# Fitting a helical minibinder to a STAS/SEC14 domain-containing protein

This site on a STAS/SEC14 domain-containing protein mixes oily leucines, isoleucines and methionines with charged side chains and exposed backbone. A binder has to negotiate both, since shutting out water rewards nonpolar groups but is costly for polar groups left without a partner. Here a 72-residue minibinder meets the site with two helices.

Target sequence: MIRKLSTSTENIIEYEVDDTLTEEENKEVLDELKTVINQYGKIKILVRLNEMAGVELSAIDDRLAFTKEHLSDIEKYAIVSDGNLTEYISKLADKMTEMDMRHFAKDEEKIARSWIRD

Starting binder sequence: SLQQQLEEEEDAAAAKMSALIVAAAKTYGPKTANHLTAVLQLEFIIELKRLRKKYKKLDEAQNGGGGKKNHQ

This is the structural model for those sequences.
């Protein structure tokens, strides 16, 4: 399950992921992102990943295609998580930082929101 | 063309990532594979940015790059 957070505004889109995104939910999210990209040109994304967050395998090809098509349209990408993936994400941190991507702990979400906004 | 080569490498990276996620589902179960999808997507983003930087440099080298006007 995914929901758009009320802190989203203009070209800044913030989501919370509580459980596995279905293929249908994934299509809806990607269509929303494309709509905002079309309206504003470039976007900034914050994703709050709760412990059980994930994406159905059937959605993976659509996500990879979206990433390839719109990589240059994503200006900043913040991941907020404490789950069992945090250790792995931390190993990517240096590379992510070079690419306008950052990981934040759950208690750092306000810092993440500030970073997304400049 | 360099653009066609870049596209081929990007498609190969996507195919590898999709195969890794499918293999993870078979090895560890679909729930673990679902969790890994977000992390593997991060690696895909990193690889795409690396490839695009590589081909930008190749294009600049092949075309001589635009000269800067240093004289003022």
């Amino acid at each position: 399950m995914i929901r758009k957070l009320s802190t989203s505004t203009e070209n800044i889109i913030e989501y919370e992921v509580d459980d596995t995104l279905t293929e249908e939910e994934n299509k809806e999210v990607l269509d929303e992102l494309k709509t905002v990209i079309n309206q504003y040109g470039k976007i900034k994304i914050l994703v709050r990943l709760n412990e059980m967050a994930g994406v159905e395998l059937s959605a993976i090809d659509d996500r990879l295609a979206f990433t390839k098509e719109h990589l240059s349209d994503i200006e900043k990408y913040a991941i907020v998580s404490d789950g069992n993936l945090t250790e792995y994400i931390s190993k990517l941190a240096d590379k992510m930082t070079e690419m306008d991507m950052r990981h934040f702990a759950k208690d750092e979400e306000k810092i993440a929101r500030s970073w997304i906004r400049d | 063309s360099l653009q066609q080569q870049l596209e081929e490498e990007e498609d190969a990276a996507a195919a590898k990532m999709s195969a890794l996620i499918v293999a993870a589902a078979k090895t560890y179960g679909p729930k673990t594979a679902n969790h890994l999808t977000a992390v593997l997507q991060l690696e895909f983003i990193i690889e795409l940015k690396r490839l695009r930087k590589k081909y930008k440099k190749l294009d600049e080298a092949q075309n001589g790059g635009g000269g800067k006007k240093n004289h003022q």

All structures and binding outcomes here are computed, not measured. Each candidate changes the binder and is compared with the incumbent, the best design so far.

## Around target Arg63, Lys68 and Met99

Does D11N+A14I+Q41E+K53R impair binding? Initially, binder Asp11 forms a salt bridge with target Lys68, binder Ala14 touches target Leu64, and binder Gln41 hydrogen-bonds to target Arg63 and Thr67; binder Lys53 has no stable partner. No, predicted binding improves, and this candidate becomes the incumbent.

The new Asn11 hydrogen-bonds to target Lys68, and binder Ile14 spans target Leu64 and Lys68. Binder Glu41 pairs with target Arg63, while binder Arg53 reaches target Met99 and the Glu98 backbone. Charge pairing and fuller packing may both help, but no change is isolated.

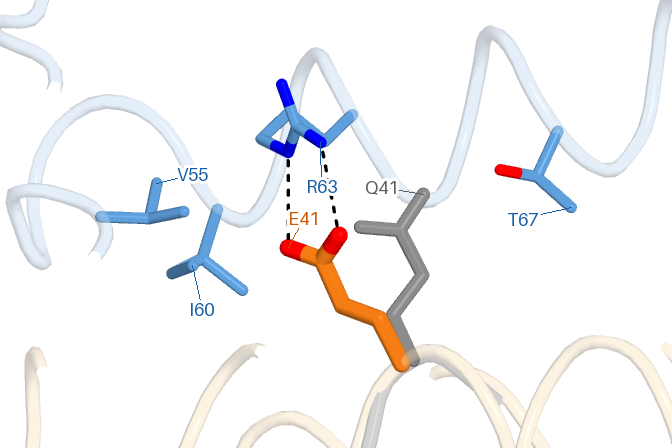
Q41E (old side chain gray, new orange) is shown with target Ile60, Arg63 and Thr67 (blue). In every panel, a dashed line is a polar contact in that particular model; the discussion ignores those that don't recur across predictions.

Where does R52K+R53K land relative to the incumbent? The two binder arginines hydrogen-bond to the target backbone at Lys68 and Glu98. Below it, as predicted. Binder Lys52 still rests on target Leu71, but both bonds disappear, perhaps because lysine lacks arginine's reach and broad set of donors.

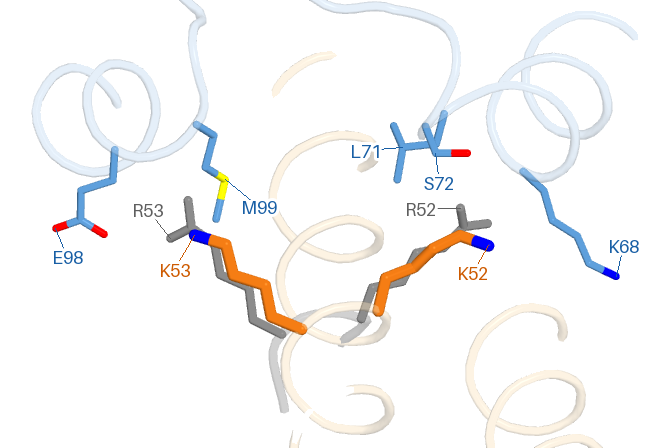
R52K+R53K is shown with target Lys68, Leu71, Glu98 and Met99.

## The patch around target Leu92

In which direction does I46E+R53K push binding? Binder Ile46 nestles among target Leu92, Lys95, Met96 and Met99, and binder Arg53 holds the target's Glu98 backbone. Sharply downward, in the prediction. Binder Glu46 keeps only target Leu92, and binder Lys53 disengages. Lost nonpolar packing seems costly in this setting, though both changes may contribute.

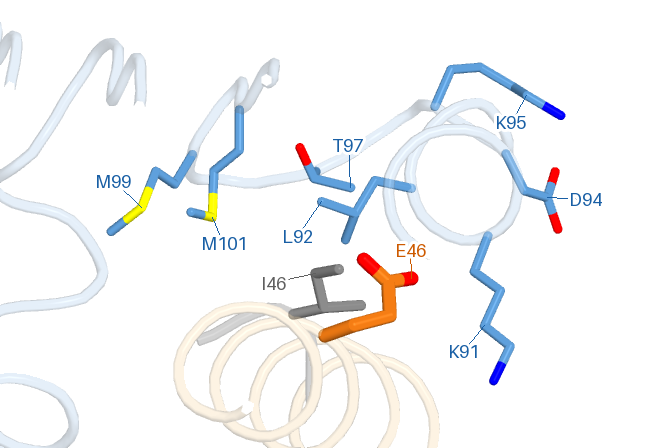
I46E is shown with target Leu92, Lys95 and Met99.

With N11E+H35Q+L42M+I46K, is binding tightened or loosened? Besides Ile46, this replaces binder Asn11 at target Lys68, binder His35 at target Glu51 to Ala53, and binder Leu42 among target Tyr77, Ile79, Ile89 and Met96. Greatly loosened, by the look of the model. The binder cannot be placed reliably, so contacts offer no explanation.

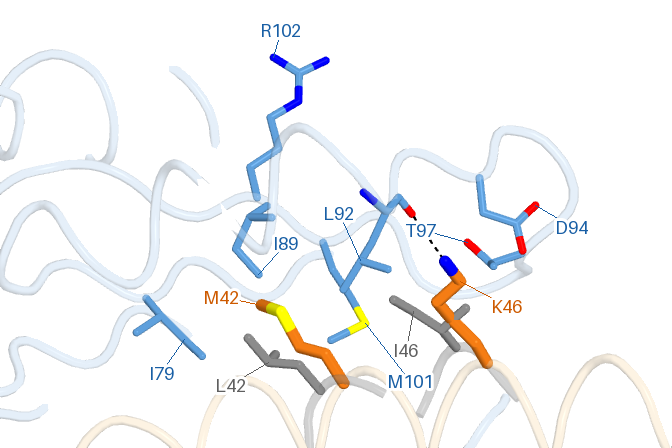
L42M+I46K is shown with target Ile79, Ile89 and Leu92.

Would swapping the incumbent for S18T+I46H improve the design? Binder Ser18 hydrogen-bonds to target Asp61, and binder Ile46 fills its patch. No, a large setback is predicted. Threonine loses that bond, and histidine retains only target Leu92. Either loss could matter; a flat, polar ring may be a poor substitute for branched isoleucine.

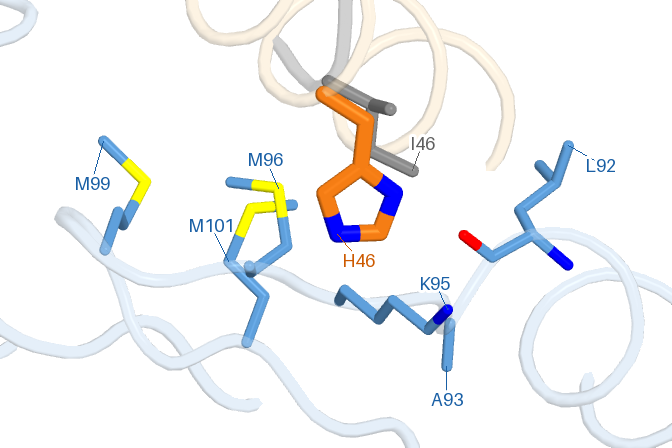
I46H is shown with target Leu92, Lys95, Met96 and Met99.

Does I46D, replacing that same packed isoleucine alone, impair binding? Yes, predicted binding is badly impaired. Aspartate merely grazes target Lys95. This isolates binder position 46 and suggests that a short, charged side chain cannot cover the patch.

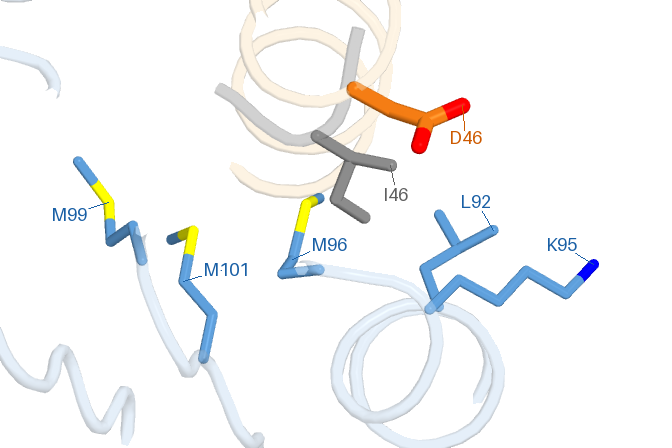
I46D is shown with target Leu92, Lys95, Met96 and Met99.

Where does I46R+L48I land? Along with Ile46, it replaces binder Leu48, which lies against target Thr67, Lys68 and Leu71. Far below the incumbent, by prediction. No trustworthy arrangement of the complex emerges, so disrupted packing is only a guess.

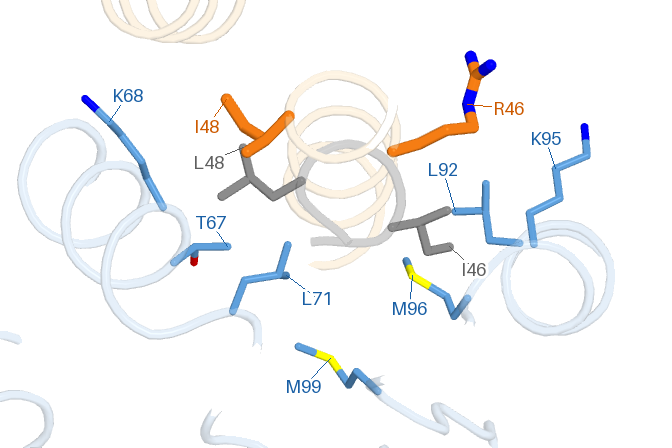
I46R+L48I is shown with target Thr67, Leu71, Leu92 and Met99.

## The target's Glu51 loop and nearby helices

Which way does A33G+H35R+E43D+I45V push binding? Binder Ala33 skims target Leu57, and binder His35 engages the target's Glu51 loop and Leu85. Binder Glu43 touches target Leu92, and binder Ile45 meets target Tyr77 and Met101. Downward, the prediction says. Arginine keeps only a bond to the target's Glu51 backbone, and each shortened residue loses contact. Thinner packing is a plausible cause, and glycine may also destabilize the helix.

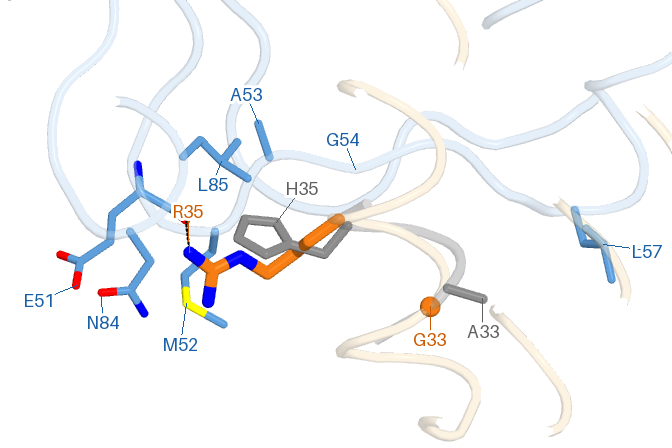
A33G+H35R is shown with target Glu51, Met52, Leu57 and Leu85.

Does A38Q+K49F tighten or loosen binding? Binder Ala38 lightly touches target Leu49 and Leu85; binder Lys49 lies along target Leu71, Met99 and Met101 and bonds to the Met99 backbone. Modelled binding tightens, making this the incumbent. Phenylalanine contacts target Leu71, Thr97 and Met99, while glutamine makes only light contacts. Elsewhere, binder Lys31 gains a salt bridge to target Glu51, and binder Asn34 a bond to the target's Ala53 backbone, so the benefit may be partly indirect.

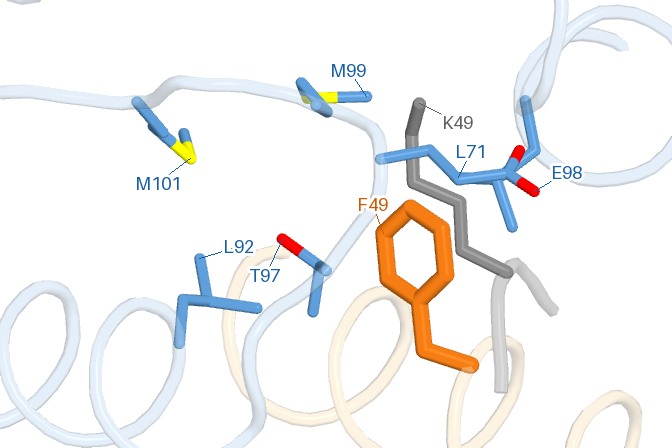
K49F is shown with target Leu71, Thr97 and Met99.

Would adopting M17Y improve the design? Binder Met17 rests against target Leu64. Yes, an improvement is predicted, and the change is carried forward. Tyrosine hardly touches that leucine, so local contacts do not explain the gain. Binder His35 and Leu36 now meet target Tyr88, which may reflect a shift in how the binder sits.

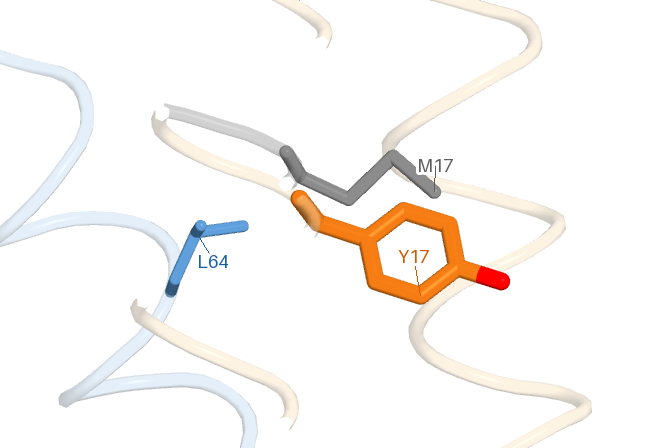
M17Y is shown with target Leu64.

Does N11S+N34D+L36M+F49M impair binding? Binder Asn11 brushes target Lys68, binder Asn34 bonds to the target's Ala53 backbone, binder Leu36 touches target Tyr88, and binder Phe49 meets target Leu71 and Met99. Yes, computed binding suffers. Binder Met49 still packs, but Ser11 and Met36 disengage and Asp34 loses the hydrogen bond. Aspartate lacks asparagine's side-chain donor, which may account for part of the decline.

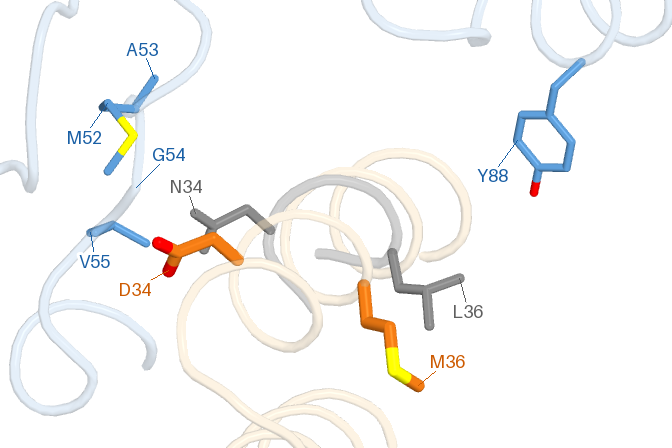
N34D+L36M is shown with target Ala53, Gly54 and Tyr88.

Where does I14V land relative to the incumbent? Binder Ile14 spans target Leu64 and Lys68. On par, in the prediction, so isoleucine stays. Valine scarcely reaches either residue; perhaps this packing is dispensable, or small gains elsewhere offset its loss.

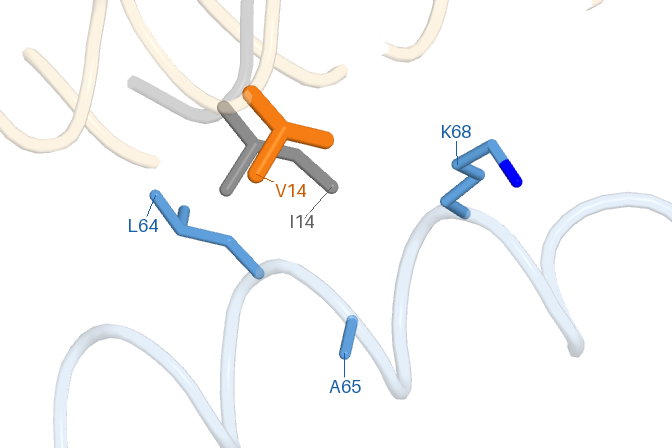
I14V is shown with target Leu64, Ala65 and Lys68.

In which direction does N11Y+T37V push binding? Binder Asn11 just reaches target Lys68, and binder Thr37 skims target Val55 and Ile60. Predicted binding moves downward. Tyrosine now leans on the lysine and valine's contacts stay light, leaving the decline unexplained.

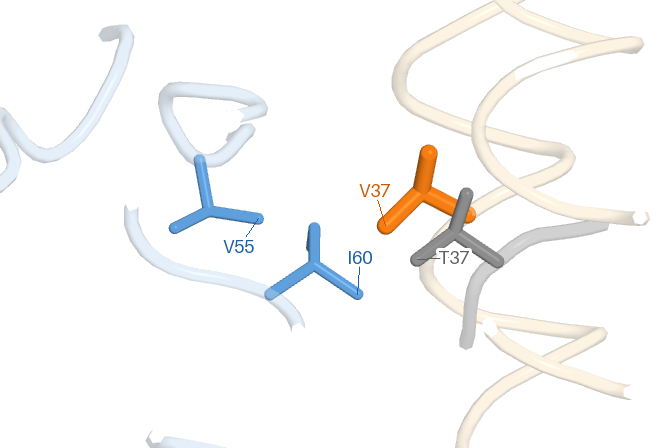
T37V is shown with target Val55 and Ile60.

## Between the target's Leu71 and Leu92 helices

With E10D+R52F, is binding tightened or loosened? Binder Glu10 lies against target Lys68, whose backbone accepts a hydrogen bond from binder Arg52; that arginine also touches target Leu71. Much loosened, according to the model. Aspartate keeps its contact, but phenylalanine loses both of arginine's and only grazes target Glu98. As with the earlier lysine, the missing backbone bond is a suspect, though neither candidate isolates it.

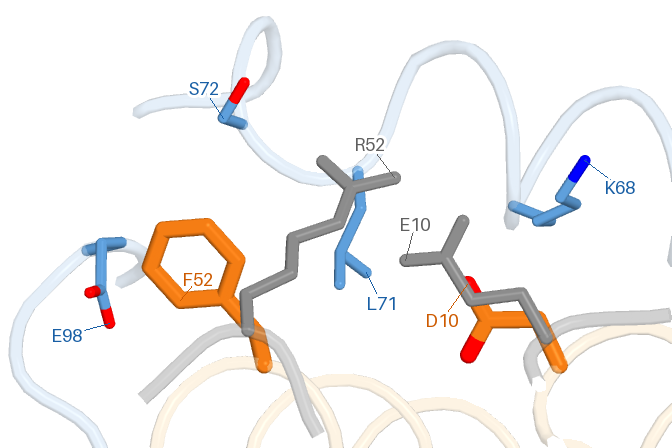
E10D+R52F is shown with target Lys68, Leu71 and Glu98.

Would switching to N11D+Y17A+H35Q+F49V improve the design? Binder Asn11 and Tyr17 brush target Lys68 and Leu64, respectively. Binder His35 rests on target Asn84, Leu85 and Tyr88, and binder Phe49 on target Leu71 and Met99. No, it is a predicted setback. Aspartate pairs with target Lys68 and alanine meets target Leu64, but glutamine loses its hold and valine contacts only target Lys95. Those losses, or undoing M17Y, may outweigh the salt bridge.

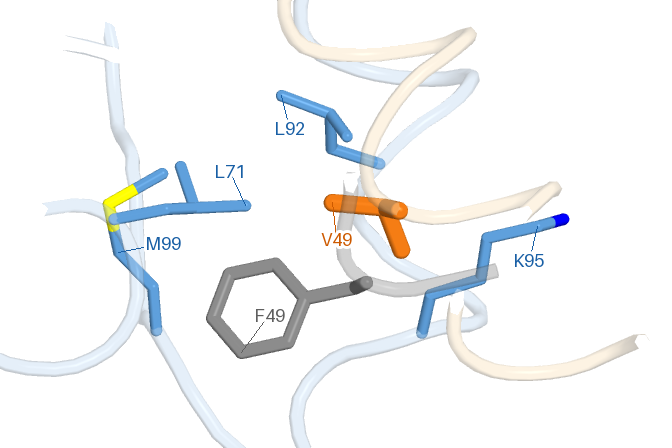
F49V is shown with target Leu71, Lys95 and Met99.

Does F49K, removing the ring that touches target Leu71 and Met99, impair binding? No, predicted binding is left intact, and the incumbent keeps phenylalanine. Lysine contacts both residues and bonds to the target's Met99 backbone. Its long carbon chain apparently suffices, which cautions against crediting the ring for the earlier A38Q+K49F gain.

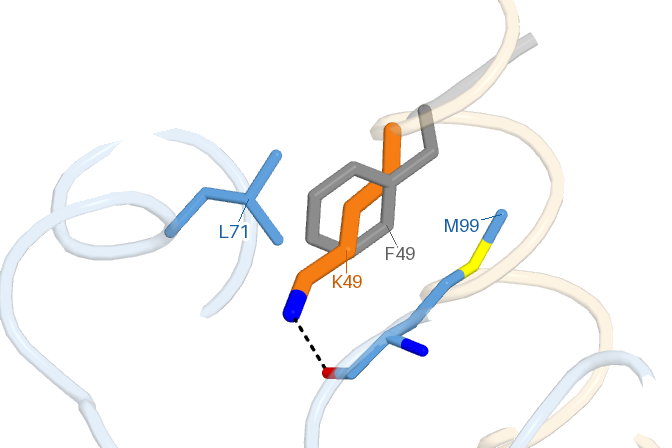
F49K is shown with target Leu71 and Met99.

Where does V39K+I46E land? Binder Val39 touches target Tyr88, and binder Ile46 covers target Leu92, Lys95 and Met99. It is predicted to be on par, so the incumbent stands. Lysine meets target Leu85 and Tyr88, and glutamate this time packs against target Leu92, Lys95 and Met96. Glutamate thus seems tolerable when it preserves packing, though whether V39K or other differences from the earlier I46E candidate permit this is unresolved.

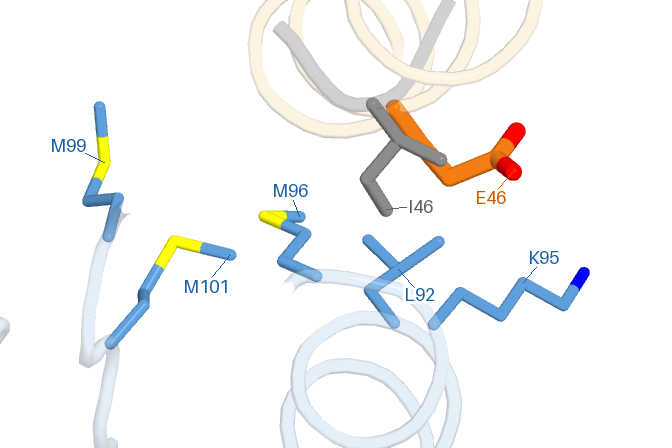
I46E is shown with target Leu92, Lys95, Met96 and Met99.

Which way does F44L+L48V push binding? Binder Phe44 covers target Leu64 and Thr67, and binder Leu48 covers target Thr67, Lys68 and Leu71. Steeply downward, as computed. The new leucine keeps only target Leu64 and the valine only target Leu71. Binder Glu7 also loses its salt bridge to target Lys68, suggesting that the lost bulk helps seat both helices.

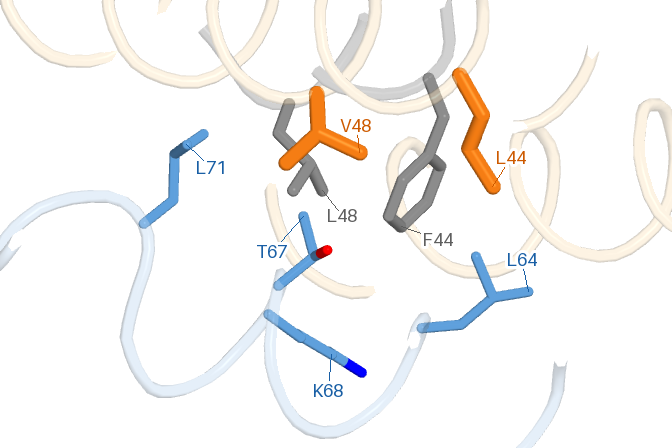
F44L+L48V is shown with target Leu64, Thr67, Lys68 and Leu71.

## The whole interface

The best design carries D11N+A14I+M17Y+A38Q+Q41E+K49F+K53R. It is predicted to bind far better than the start, with a confidently modelled interface.

Final binder sequence: SLQQQLEEEENAAIAKYSALIVAAAKTYGPKTANHLTQVLELEFIIELFRLRRKYKKLDEAQNGGGGKKNHQ

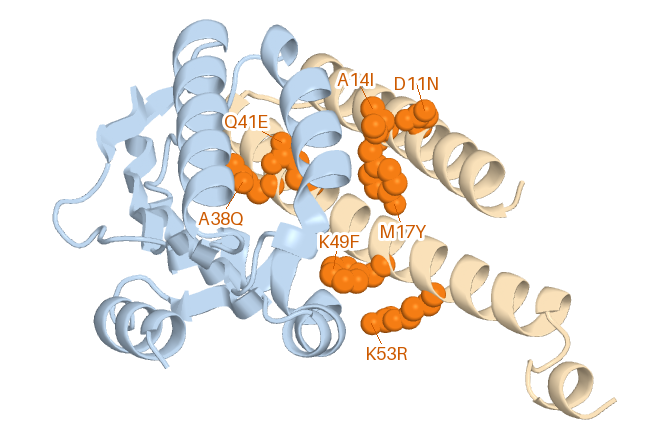
The final complex shows the target in pale blue, the binder in pale orange and the changed side chains as orange spheres.

What does this target want from a binder? The predictions favor a full nonpolar face on the binder's second helix, formed by Leu42, Phe44, Ile45, Ile46 and Leu48. Position 46 has the clearest evidence: aspartate alone is very costly, and glutamate is tolerated in only one setting. At binder position 49, phenylalanine and lysine serve about equally. On the first helix, position 14 accepts isoleucine or valine, and position 17 favors tyrosine over methionine.

Around that face, the favored designs pair binder Glu7, Lys31 and Glu41 with target Lys68, Glu51 and Arg63, respectively. They also keep binder His35 and offer hydrogen bonds to the target backbone from binder Asn34 and Arg52, although these contributions are not isolated. The predictions argue against shrinking binder positions 44 and 48 together, giving up those backbone bonds, or placing a side chain at position 46 that leaves the target's nonpolar patch uncovered.